# Mutating a minibinder against an HPt domain protein

The starting design is a 74-residue minibinder that lays its second helix across a mostly helical patch of its target, an HPt domain-containing protein from Saprospiraceae.

Target: MEPSIDLTYIRRMAYMDDLLMVELLQNWVFDVNERIIFMEQAIQNNKSHHFFKIIHEIKTSFLIIGSGHGLKYCEFLMLNLSNGETLTHQDILKLKDIYTEIVQTIAIQKLNLKLI

Starting binder: DRVKALERLYESLEEARDEVQEYGKKLKKRKATDGNGEDIEEEIEIADRYEDELDAHMYFVKQIGGILEKRAKR

Here is the predicted structure of the unmutated complex.
């Protein structure tokens, strides 16, 4: 199953403005990459008190782009943190995989906007 | 103008988000003292989802406001 991102919300917010749509998608890609980098730094520096907030922010990012897969994975991580578990490098790799697939999908969508 | 309208919308959404967040905190306190935890758990989940959706709306409003403001300065 291809990860379903749902651009209905972001397209509605763009009010049929293709350039605004492209700018919103570009901002999303940049912002989420920055959040993932911050998460990596928090793990490397043992700043575990930041973990829940960081994951919650990334969860909201997946909600924004309509990624059910990303949303569910973040919910899984937050439940684990609530149960006293921690974040690992493998958790980061999984988030990066989900993010990368979404970025590839966004690139295809941006190409389709230019052709339309 | 549209930028000022979006700023007012952001503030209203922030107020609503803060209210939903406070309600969620009250629910969690009640869960600690109330023997009827199953109903409270479901209500907490609904409040958390509503808070998340308000956060998402706030993000969009902020981003669009910034883009439109940059366009207006040209």
């Amino acid at each position: 199953m291809e990860p379903s991102i749902d651009l209905t919300y972001i397209r509605r917010m763009a009010y049929m403005d293709d350039l605004l749509m492209v700018e919103l998608l570009q901002n999303w890609v940049f912002d989420v990459n920055e959040r993932i980098i911050f998460m990596e730094q928090a793990i490397q520096n043992n700043k575990s008190h930041h973990f829940f907030k960081i994951i919650h922010e990334i969860k909201t990012s997946f909600l924004i782009i309509g990624s059910g897969h990303g949303l569910k994975y973040c919910e899984f991580l937050m439940l684990n943190l609530s149960n006293g578990e921690t974040l690992t490098h493998q958790d980061i790799l999984k988030l990066k995989d989900i993010y990368t697939e979404i970025v590839q999908t966004i690139a295809i969508q941006k190409l389709n906007l230019k052709l339309i | 103008d549209r930028v000022k309208a979006l700023e007012r919308l952001y503030e209203s959404l922030e107020e609503a988000r803060d209210e939903v967040q406070e309600y969620g905190k009250k629910l969690k306190k009640r869960k600690a003292t109330d023997g009827n935890g199953e109903d409270i758990e479901e209500e907490i989940e609904i409040a958390d989802r509503y808070e998340d959706e308000l956060d998402a709306h706030m993000y969009f409003v902020k981003q669009i406001g910034g883009i439109l403001e940059k366009r207006a300065k040209r």

The binder's Ala56, Phe60, Ile64 and Ile67 form a hydrophobic stripe against target residues including Tyr9, Met13, Leu20, Leu24, Leu63 and Ile64. Alongside it, the binder's His57, Tyr59 and Gln63 make hydrogen bonds, while its Asp52 and Arg71 form salt bridges at either end.

Every structure, gain, loss and tie described here is a computed estimate, not a measurement. At each step, a script mutates the incumbent, the best binder so far.

1. Glu53Asp/Ile67Thr/Arg71Glu. Glu53 grazes the target's Leu63, Ile67 rests on its Leu20, Glu23 and Leu24, and Arg71 pairs with its Asp17 and Glu23. Predicted binding is weaker, and no reliable pose emerges. Placing a negative charge beside two target carboxylates is a likely cause, though the other mutations may contribute.

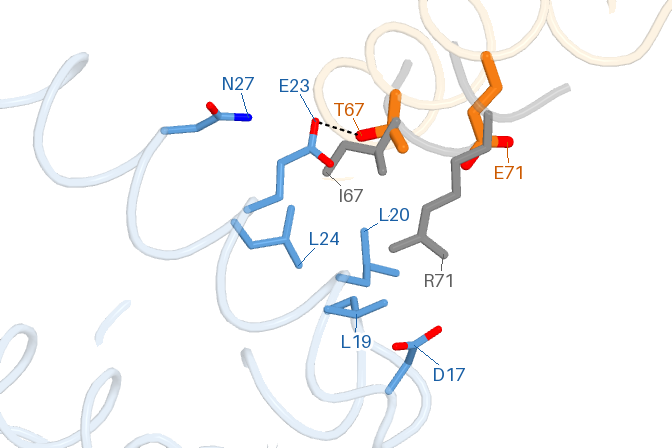
Ile67Thr and Arg71Glu near the target's Asp17, Leu20, Glu23 and Leu24, with old side chains gray, new ones orange and target residues blue. These views use one predicted model apiece and draw its polar contacts as dashes; some don't hold up in repeat predictions, and the text doesn't count them.

2. Asp52Tyr/Ile67His. Asp52 hydrogen-bonds to the target's His56 and forms a salt bridge with its Lys59, while Ile67 covers its Leu20 and Leu24. The variant is inferior by the score, and its placement is uncertain. Tyrosine cannot supply the charge that complements the lysine, and histidine may fit the leucines poorly.

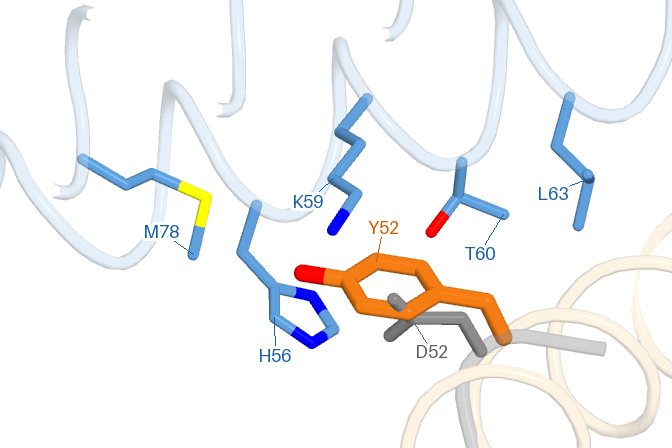
Asp52Tyr beside the target's His56, Lys59 and Leu63.

3. Glu53Ala/Ile64Gln. Glu53 has only a marginal contact, whereas the binder's Ile64 sits against the target's Met13 and Leu24. Binding is predicted to weaken, with no dependable pose. Glutamine is the stronger suspect, since burying an amide among nonpolar side chains costs it hydrogen bonds to water.

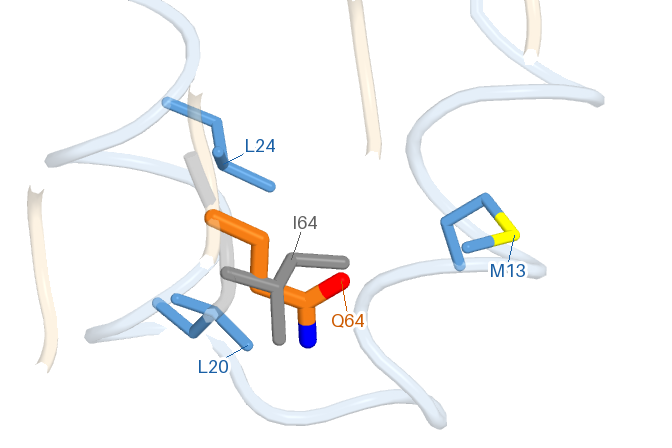
Ile64Gln among the target's Met13, Leu20 and Leu24.

4. Val3Ile/Ile64Gln. Val3, in the first helix, has no lasting contact with the target, and Ile64 again starts from the target's Met13 and Leu24. This pair is far inferior by the score and cannot be placed with confidence. Two losses sharing Ile64Gln point toward that mutation, although the contacts do not explain why this one is larger.

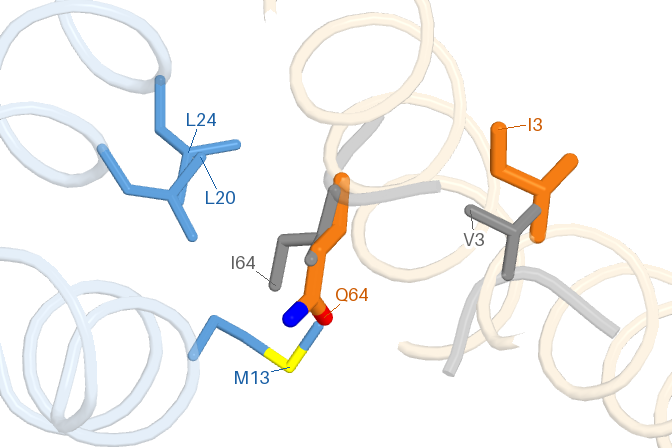
Ile64Gln and Val3Ile, shown with the target's Met13, Leu20 and Leu24.

5. Asp52Ser/Tyr59Met/Gln63Glu. The original residues hydrogen-bond to the target's His56, Asp31 and Asn27, respectively, and Tyr59 also leans on the target's Ile64. The result is weaker predicted binding and an unresolved pose. The charge that pairs with the target's Lys59 and the hydroxyl that reaches its Asp31 vanish together, so either could matter.

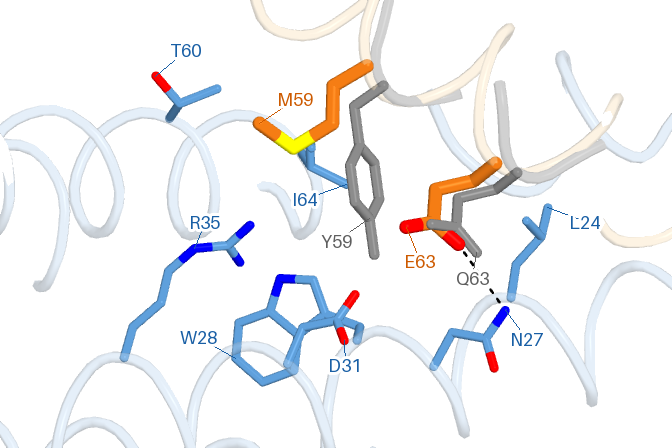
Tyr59Met and Gln63Glu near the target's Asn27, Trp28, Asp31 and Ile64.

6. Glu53Phe/Phe60Leu/Ile67Arg. Glu53 brushes the target's Leu63, Phe60 nestles among its Tyr9, Ile10, Met13 and Ile64, and Ile67 spans its Leu20, Glu23 and Leu24. The score is about level, so the incumbent stays. Phe53 remains peripheral, and Leu60 keeps all of phenylalanine's partners, suggesting that a ring is optional there. Arg67 loses the target's Leu24 but still lies along Leu20 and Glu23, while the binder's Arg71 picks up the target's Leu19.

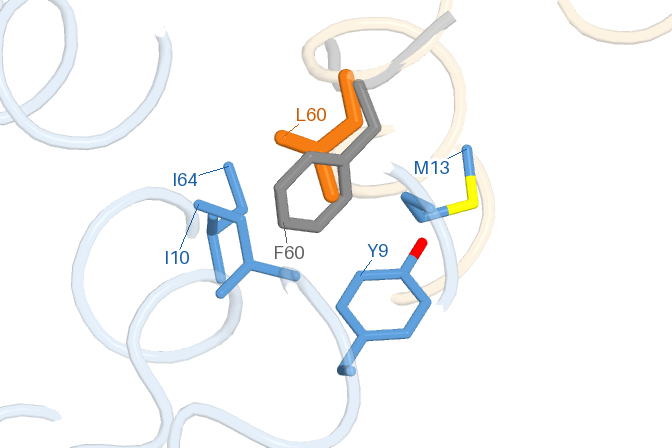
Phe60Leu against the target's Tyr9, Ile10, Met13 and Ile64.

7. Tyr59His/Val61Phe/Ile64Gln. Tyr59 engages the target's Asp31 and Ile64, Val61 has no regular partner, and the binder's Ile64 meets the target's Met13 and Leu24. Predicted binding is much weaker, without a trustworthy pose. Glutamine at 64 again accompanies a loss, and the shorter histidine may compound it by falling short of the target's Asp31.

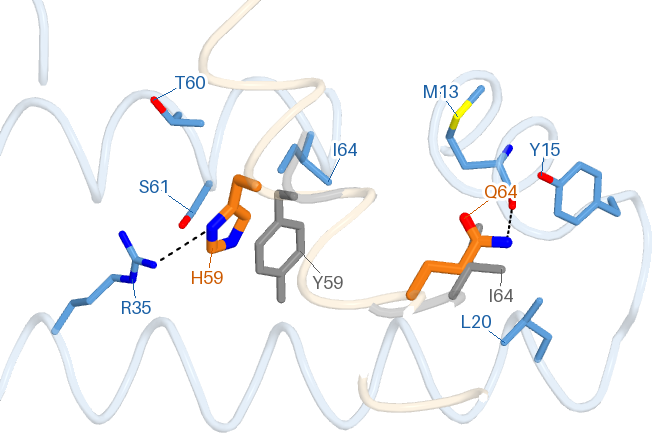
Tyr59His and Ile64Gln with the target's Met13, Leu20, Arg35 and Ile64.

8. Asp55Glu/Gln63Leu/Ile67Val. Asp55 skims the target's His56 and Thr60, Gln63 hydrogen-bonds to its Asn27, and Ile67 lies over its Leu20, Glu23 and Leu24. The variant ties with the incumbent and is not kept. Glu55 takes over the hydrogen bond to His56 from the binder's Asp52. Leu63 packs against the target's Asn27 and Trp28, with a backbone hydrogen bond to Asn27, and Val67 retains isoleucine's partners. Elsewhere, the binder's Tyr59 gains packing while its Phe60 and Ile64 lose some, so the changes may cancel.

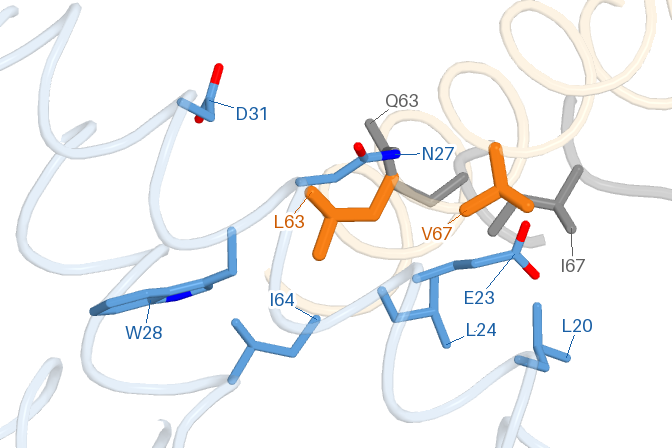
Ile67Val and Gln63Leu near the target's Leu20, Leu24, Asn27 and Trp28.

9. His57Asn/Tyr59Leu/Arg71Gln. His57 packs against and hydrogen-bonds to the target's Tyr9, Tyr59 bonds to its Asp31, and Arg71 bridges its Asp17 and Glu23. By the score, the trio is far inferior, and no convincing pose is found. Disturbing polar contacts all along the helix probably leaves too little to fix its position.

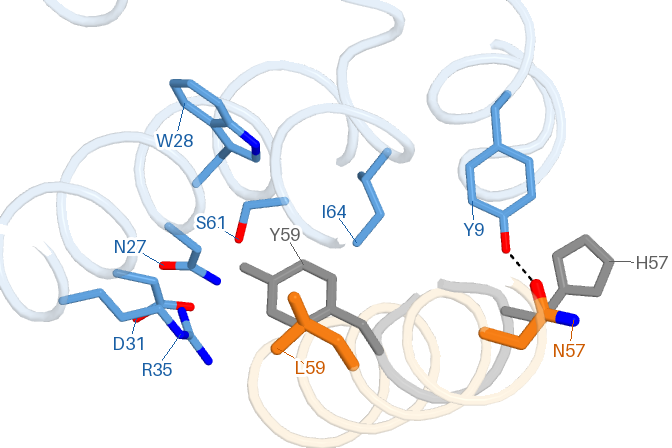
Tyr59Leu and His57Asn with the target's Tyr9, Trp28 and Asp31.

10. Asp52Tyr/Phe60Arg. Asp52 holds the target's His56 and Lys59, and Phe60 occupies the patch around its Tyr9, Ile10 and Met13. Predicted binding becomes much weaker, and the pose is in doubt. Besides removing a salt bridge, the pair puts a charge into a nonpolar site that accepted leucine, which is likely costly.

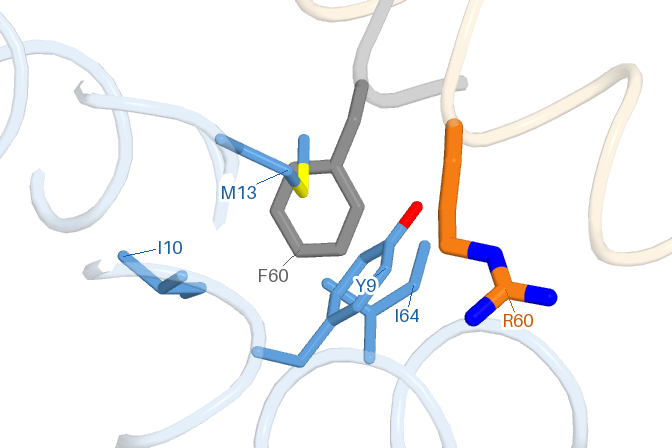
Phe60Arg facing the target's Tyr9, Ile10, Met13 and Ile64.

11. Tyr23Arg/Tyr59Trp. Tyr23, in the first helix, has no consistent target contact, while Tyr59 touches the target's Asp31 and Ile64. The pair is far superior by the score and becomes the incumbent. Trp59 preserves the hydrogen bond to Asp31 and spreads across the target's Leu24, Asn27, Trp28 and Ile64. Its broader ring plausibly covers surface that tyrosine left open. Arg23 stays clear of the target, making tryptophan the likelier source of the gain, though it is not tested alone.

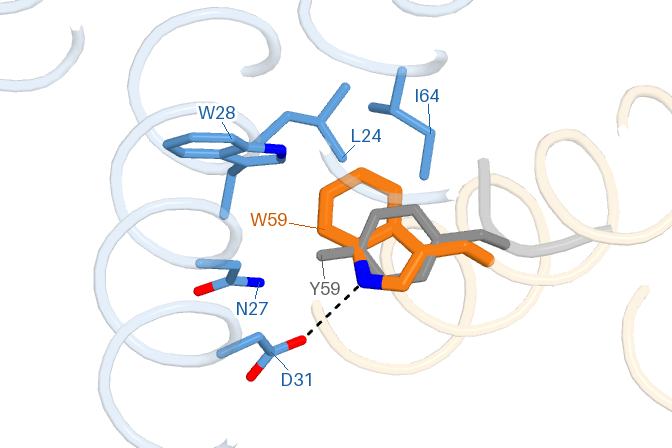
Tyr59Trp beside the target's Leu24, Asn27, Trp28, Asp31 and Ile64.

12. Gln63Glu/Ile64Met/Arg71Ser. In the new incumbent, Gln63 hydrogen-bonds to the target's Asn27, both Gln63 and Ile64 touch its Leu24, and Arg71 pairs with its Glu23. Much weaker binding is predicted. Glu63 keeps the hydrogen bond but brings a like charge near the target's Asp31, Met64 trades the target's Leu24 for Leu20, and Ser71 makes no lasting contact. The binder's His57 also loses the target's Met13. Repulsion, altered packing and the missing salt bridge could each play a part.

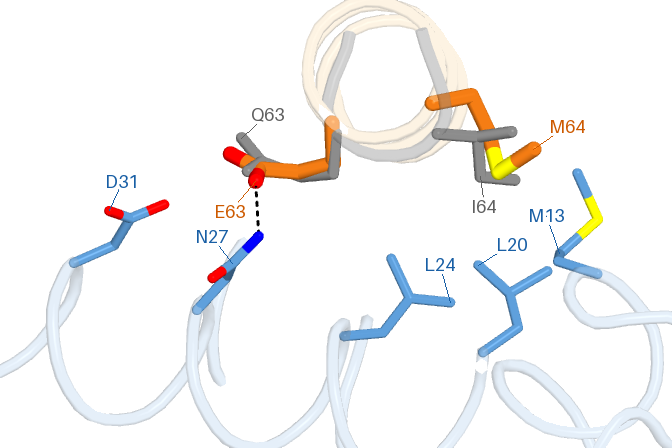
Gln63Glu and Ile64Met near the target's Leu20, Leu24, Asn27 and Asp31.

13. Gln63Glu/Ile67Leu. Gln63 contacts the target's Leu24 and Asn27, and Ile67 its Leu20, Glu23 and Leu24. Predicted binding is essentially unchanged, and the incumbent stands. Leu67 covers the same residues, while Glu63 again bonds to Asn27 close to the target's Asp31. That repulsion looks tolerable, which shifts suspicion for step 12 toward Ile64Met and Arg71Ser.

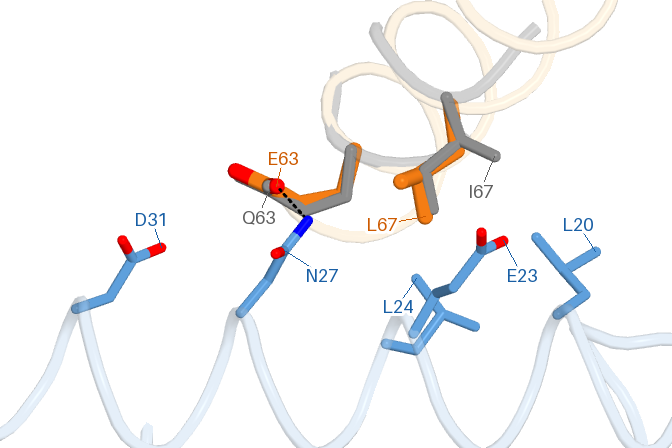
Ile67Leu and Gln63Glu along the target's Leu20, Glu23, Asn27 and Asp31.

14. Asp52Leu/Trp59Met/Ile67Tyr. Asp52 pairs with the target's His56 and Lys59, Trp59 covers the area around its Trp28, and Ile67 sits on its Leu20 and Leu24. The score marks this variant as far inferior, and its pose is unreliable. Losing both the salt bridge and the broad indole ring could explain that, and tyrosine may also be awkward at 67.

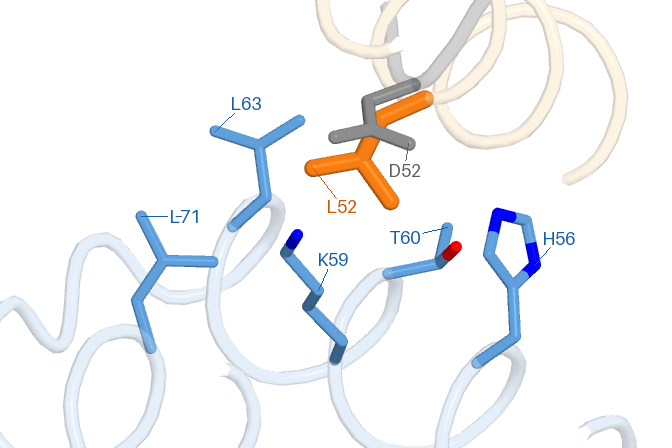
Asp52Leu next to the target's His56, Lys59 and Leu63.

15. Phe60Val/Leu68His/Arg74Gln. Phe60 contacts the target's Tyr9, Ile10, Met13 and Ile64, while neither Leu68 nor Arg74 has a steady partner. Predicted binding is stronger, and all three mutations join the incumbent. Val60 retains only the target's Tyr9 and Met13, His68 grazes its Leu20, and Gln74 remains free. The binder's Trp59 now packs against the target's Asp31 instead of hydrogen-bonding to it. A smaller residue at 60 might let the helix settle better, but the contacts offer no clear explanation.

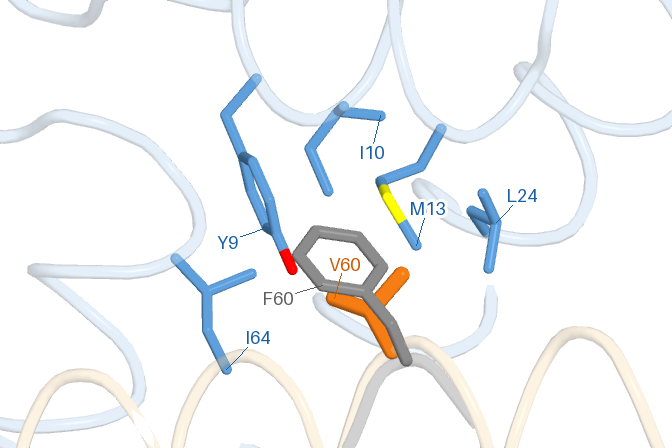
Phe60Val with the target's Tyr9, Ile10, Met13 and Ile64.

16. Ala56Leu/Ile64Pro. Ala56 tucks against the target's Leu63 and Ile64, and the binder's Ile64 now reaches the target's Met13, Leu20 and Leu24. This combination proves far inferior by the score. The pose shifts: Leu56 adds contact with the target's Tyr9, the binder's His57 loses it, and Pro64 leaves the hydrophobic patch for the target's Asn27. The binder's Asp52 also gives up its bond to the target's His56. Proline may distort the helix, and leucine may crowd a spot that fits alanine.

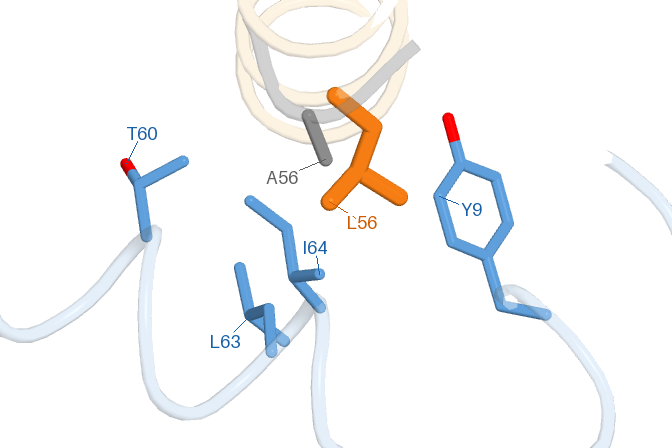
Ala56Leu near the target's Tyr9, Thr60, Leu63 and Ile64.

17. Asp55Asn/His57Ala/Ile64Ser. Asp55 lightly touches the target's His56 and Thr60, His57 engages its Tyr9, and Ile64 packs among its Met13, Leu20 and Leu24. The prediction is for weaker binding. Asn55 only brushes Thr60, Ala57 keeps just a backbone hydrogen bond to Tyr9, and Ser64 scarcely reaches the leucines. The binder's Trp59 and Val60 lose some packing too. The smaller side chains at 57 and 64 probably leave the interface underfilled.

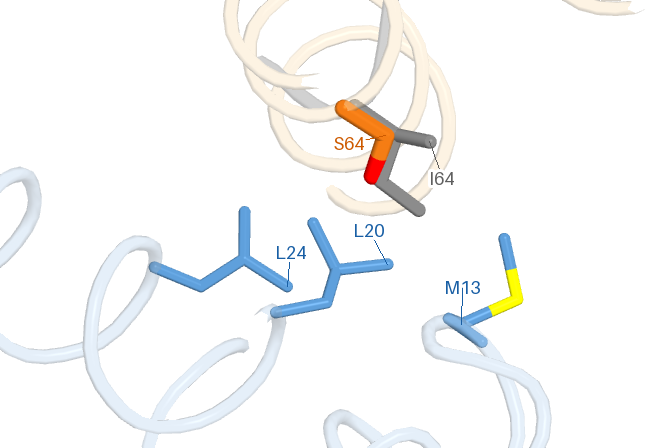
Ile64Ser opposite the target's Met13, Leu20 and Leu24.

18. Glu38Pro/Asp48Glu/Gln63His. Glu38 and Asp48 make no sustained target contact, while Gln63 touches the target's Leu24 and bonds to its Asn27. The incumbent remains superior by the score. His63 keeps the hydrogen bond and packs on Asn27 instead of Leu24, and the binder's Trp59 returns to hydrogen-bonding with the target's Asp31. These modest changes hardly explain the loss. Pro38 and Glu48 stay off the interface, but proline could unsettle the binder's own helix.

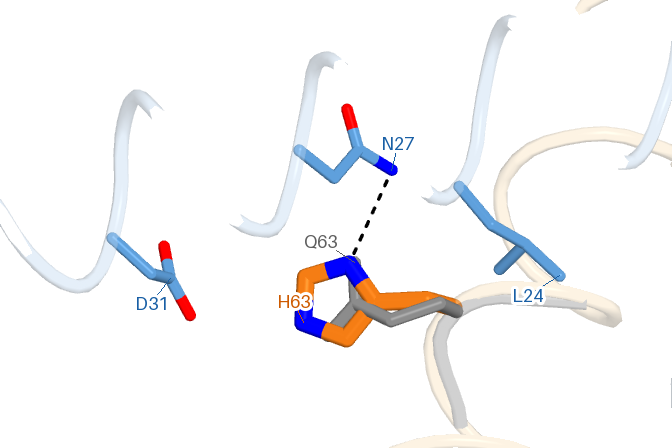
Gln63His beside the target's Leu24, Asn27 and Asp31.

19. Val60Thr/Ile67Thr. Val60 rests on the target's Tyr9 and Met13, and Ile67 on its Leu20, Glu23 and Leu24. Predicted binding holds about steady, so neither mutation is kept. Thr60 preserves valine's packing and adds a hydrogen bond to Tyr9. Thr67 loses Leu24 but hydrogen-bonds to Glu23, whose salt bridge with the binder's Arg71 disappears. Threonine seems acceptable where its hydroxyl finds a partner, making Arg71Glu the likelier culprit in step 1.

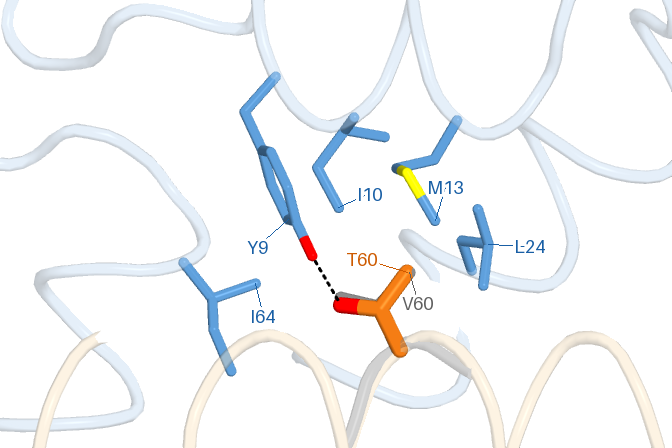
Val60Thr with the target's Tyr9, Ile10 and Met13.

The best design overall comes from step 15 and carries Tyr23Arg/Tyr59Trp/Phe60Val/Leu68His/Arg74Gln. It is far superior to the start by the score, and its interface is predicted with confidence.

Final binder: DRVKALERLYESLEEARDEVQERGKKLKKRKATDGNGEDIEEEIEIADRYEDELDAHMWVVKQIGGIHEKRAKQ

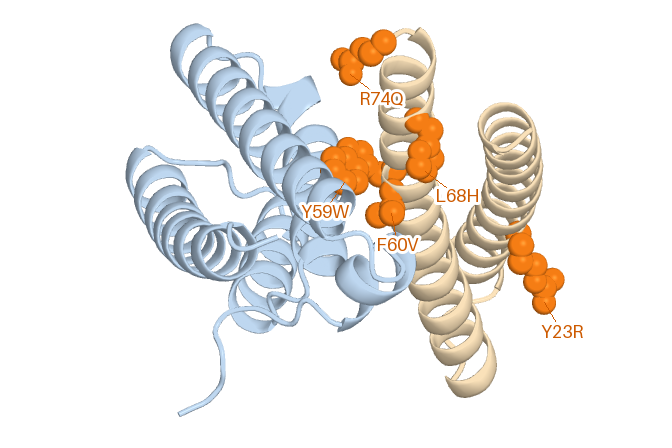
The final complex, with the target pale blue, the binder pale orange and side chains that differ from the start as orange spheres.

For this target, the predictions favor a helix with a hydrophobic middle and complementary charges at its ends. Binder position 59 does best as tryptophan, spread over the target's Asn27, Trp28, Asp31 and Ile64. Position 64 favors isoleucine against the target's Met13, Leu20 and Leu24, since every variant replacing it scores lower. Position 60 suits a nonpolar residue facing the target's Tyr9 and Met13, with valine sufficient and threonine tolerated.

Around that core, the predictions support keeping the binder's Asp52 for the target's His56 and Lys59, Arg71 for its Asp17 and Glu23, His57 for its Tyr9, and a small Ala56 against its Leu63 and Ile64. Binder positions 63 and 67 are more forgiving: leucine or glutamate can stand in at 63, and valine, leucine, threonine or arginine at 67.

The mutations to avoid are polar residues or proline at 64, arginine at 60, smaller side chains at 59, rings at 67 and removal of the native charge at 52 or 71. Because mutations always arrive in groups, each of these preferences is an inference from the overall pattern.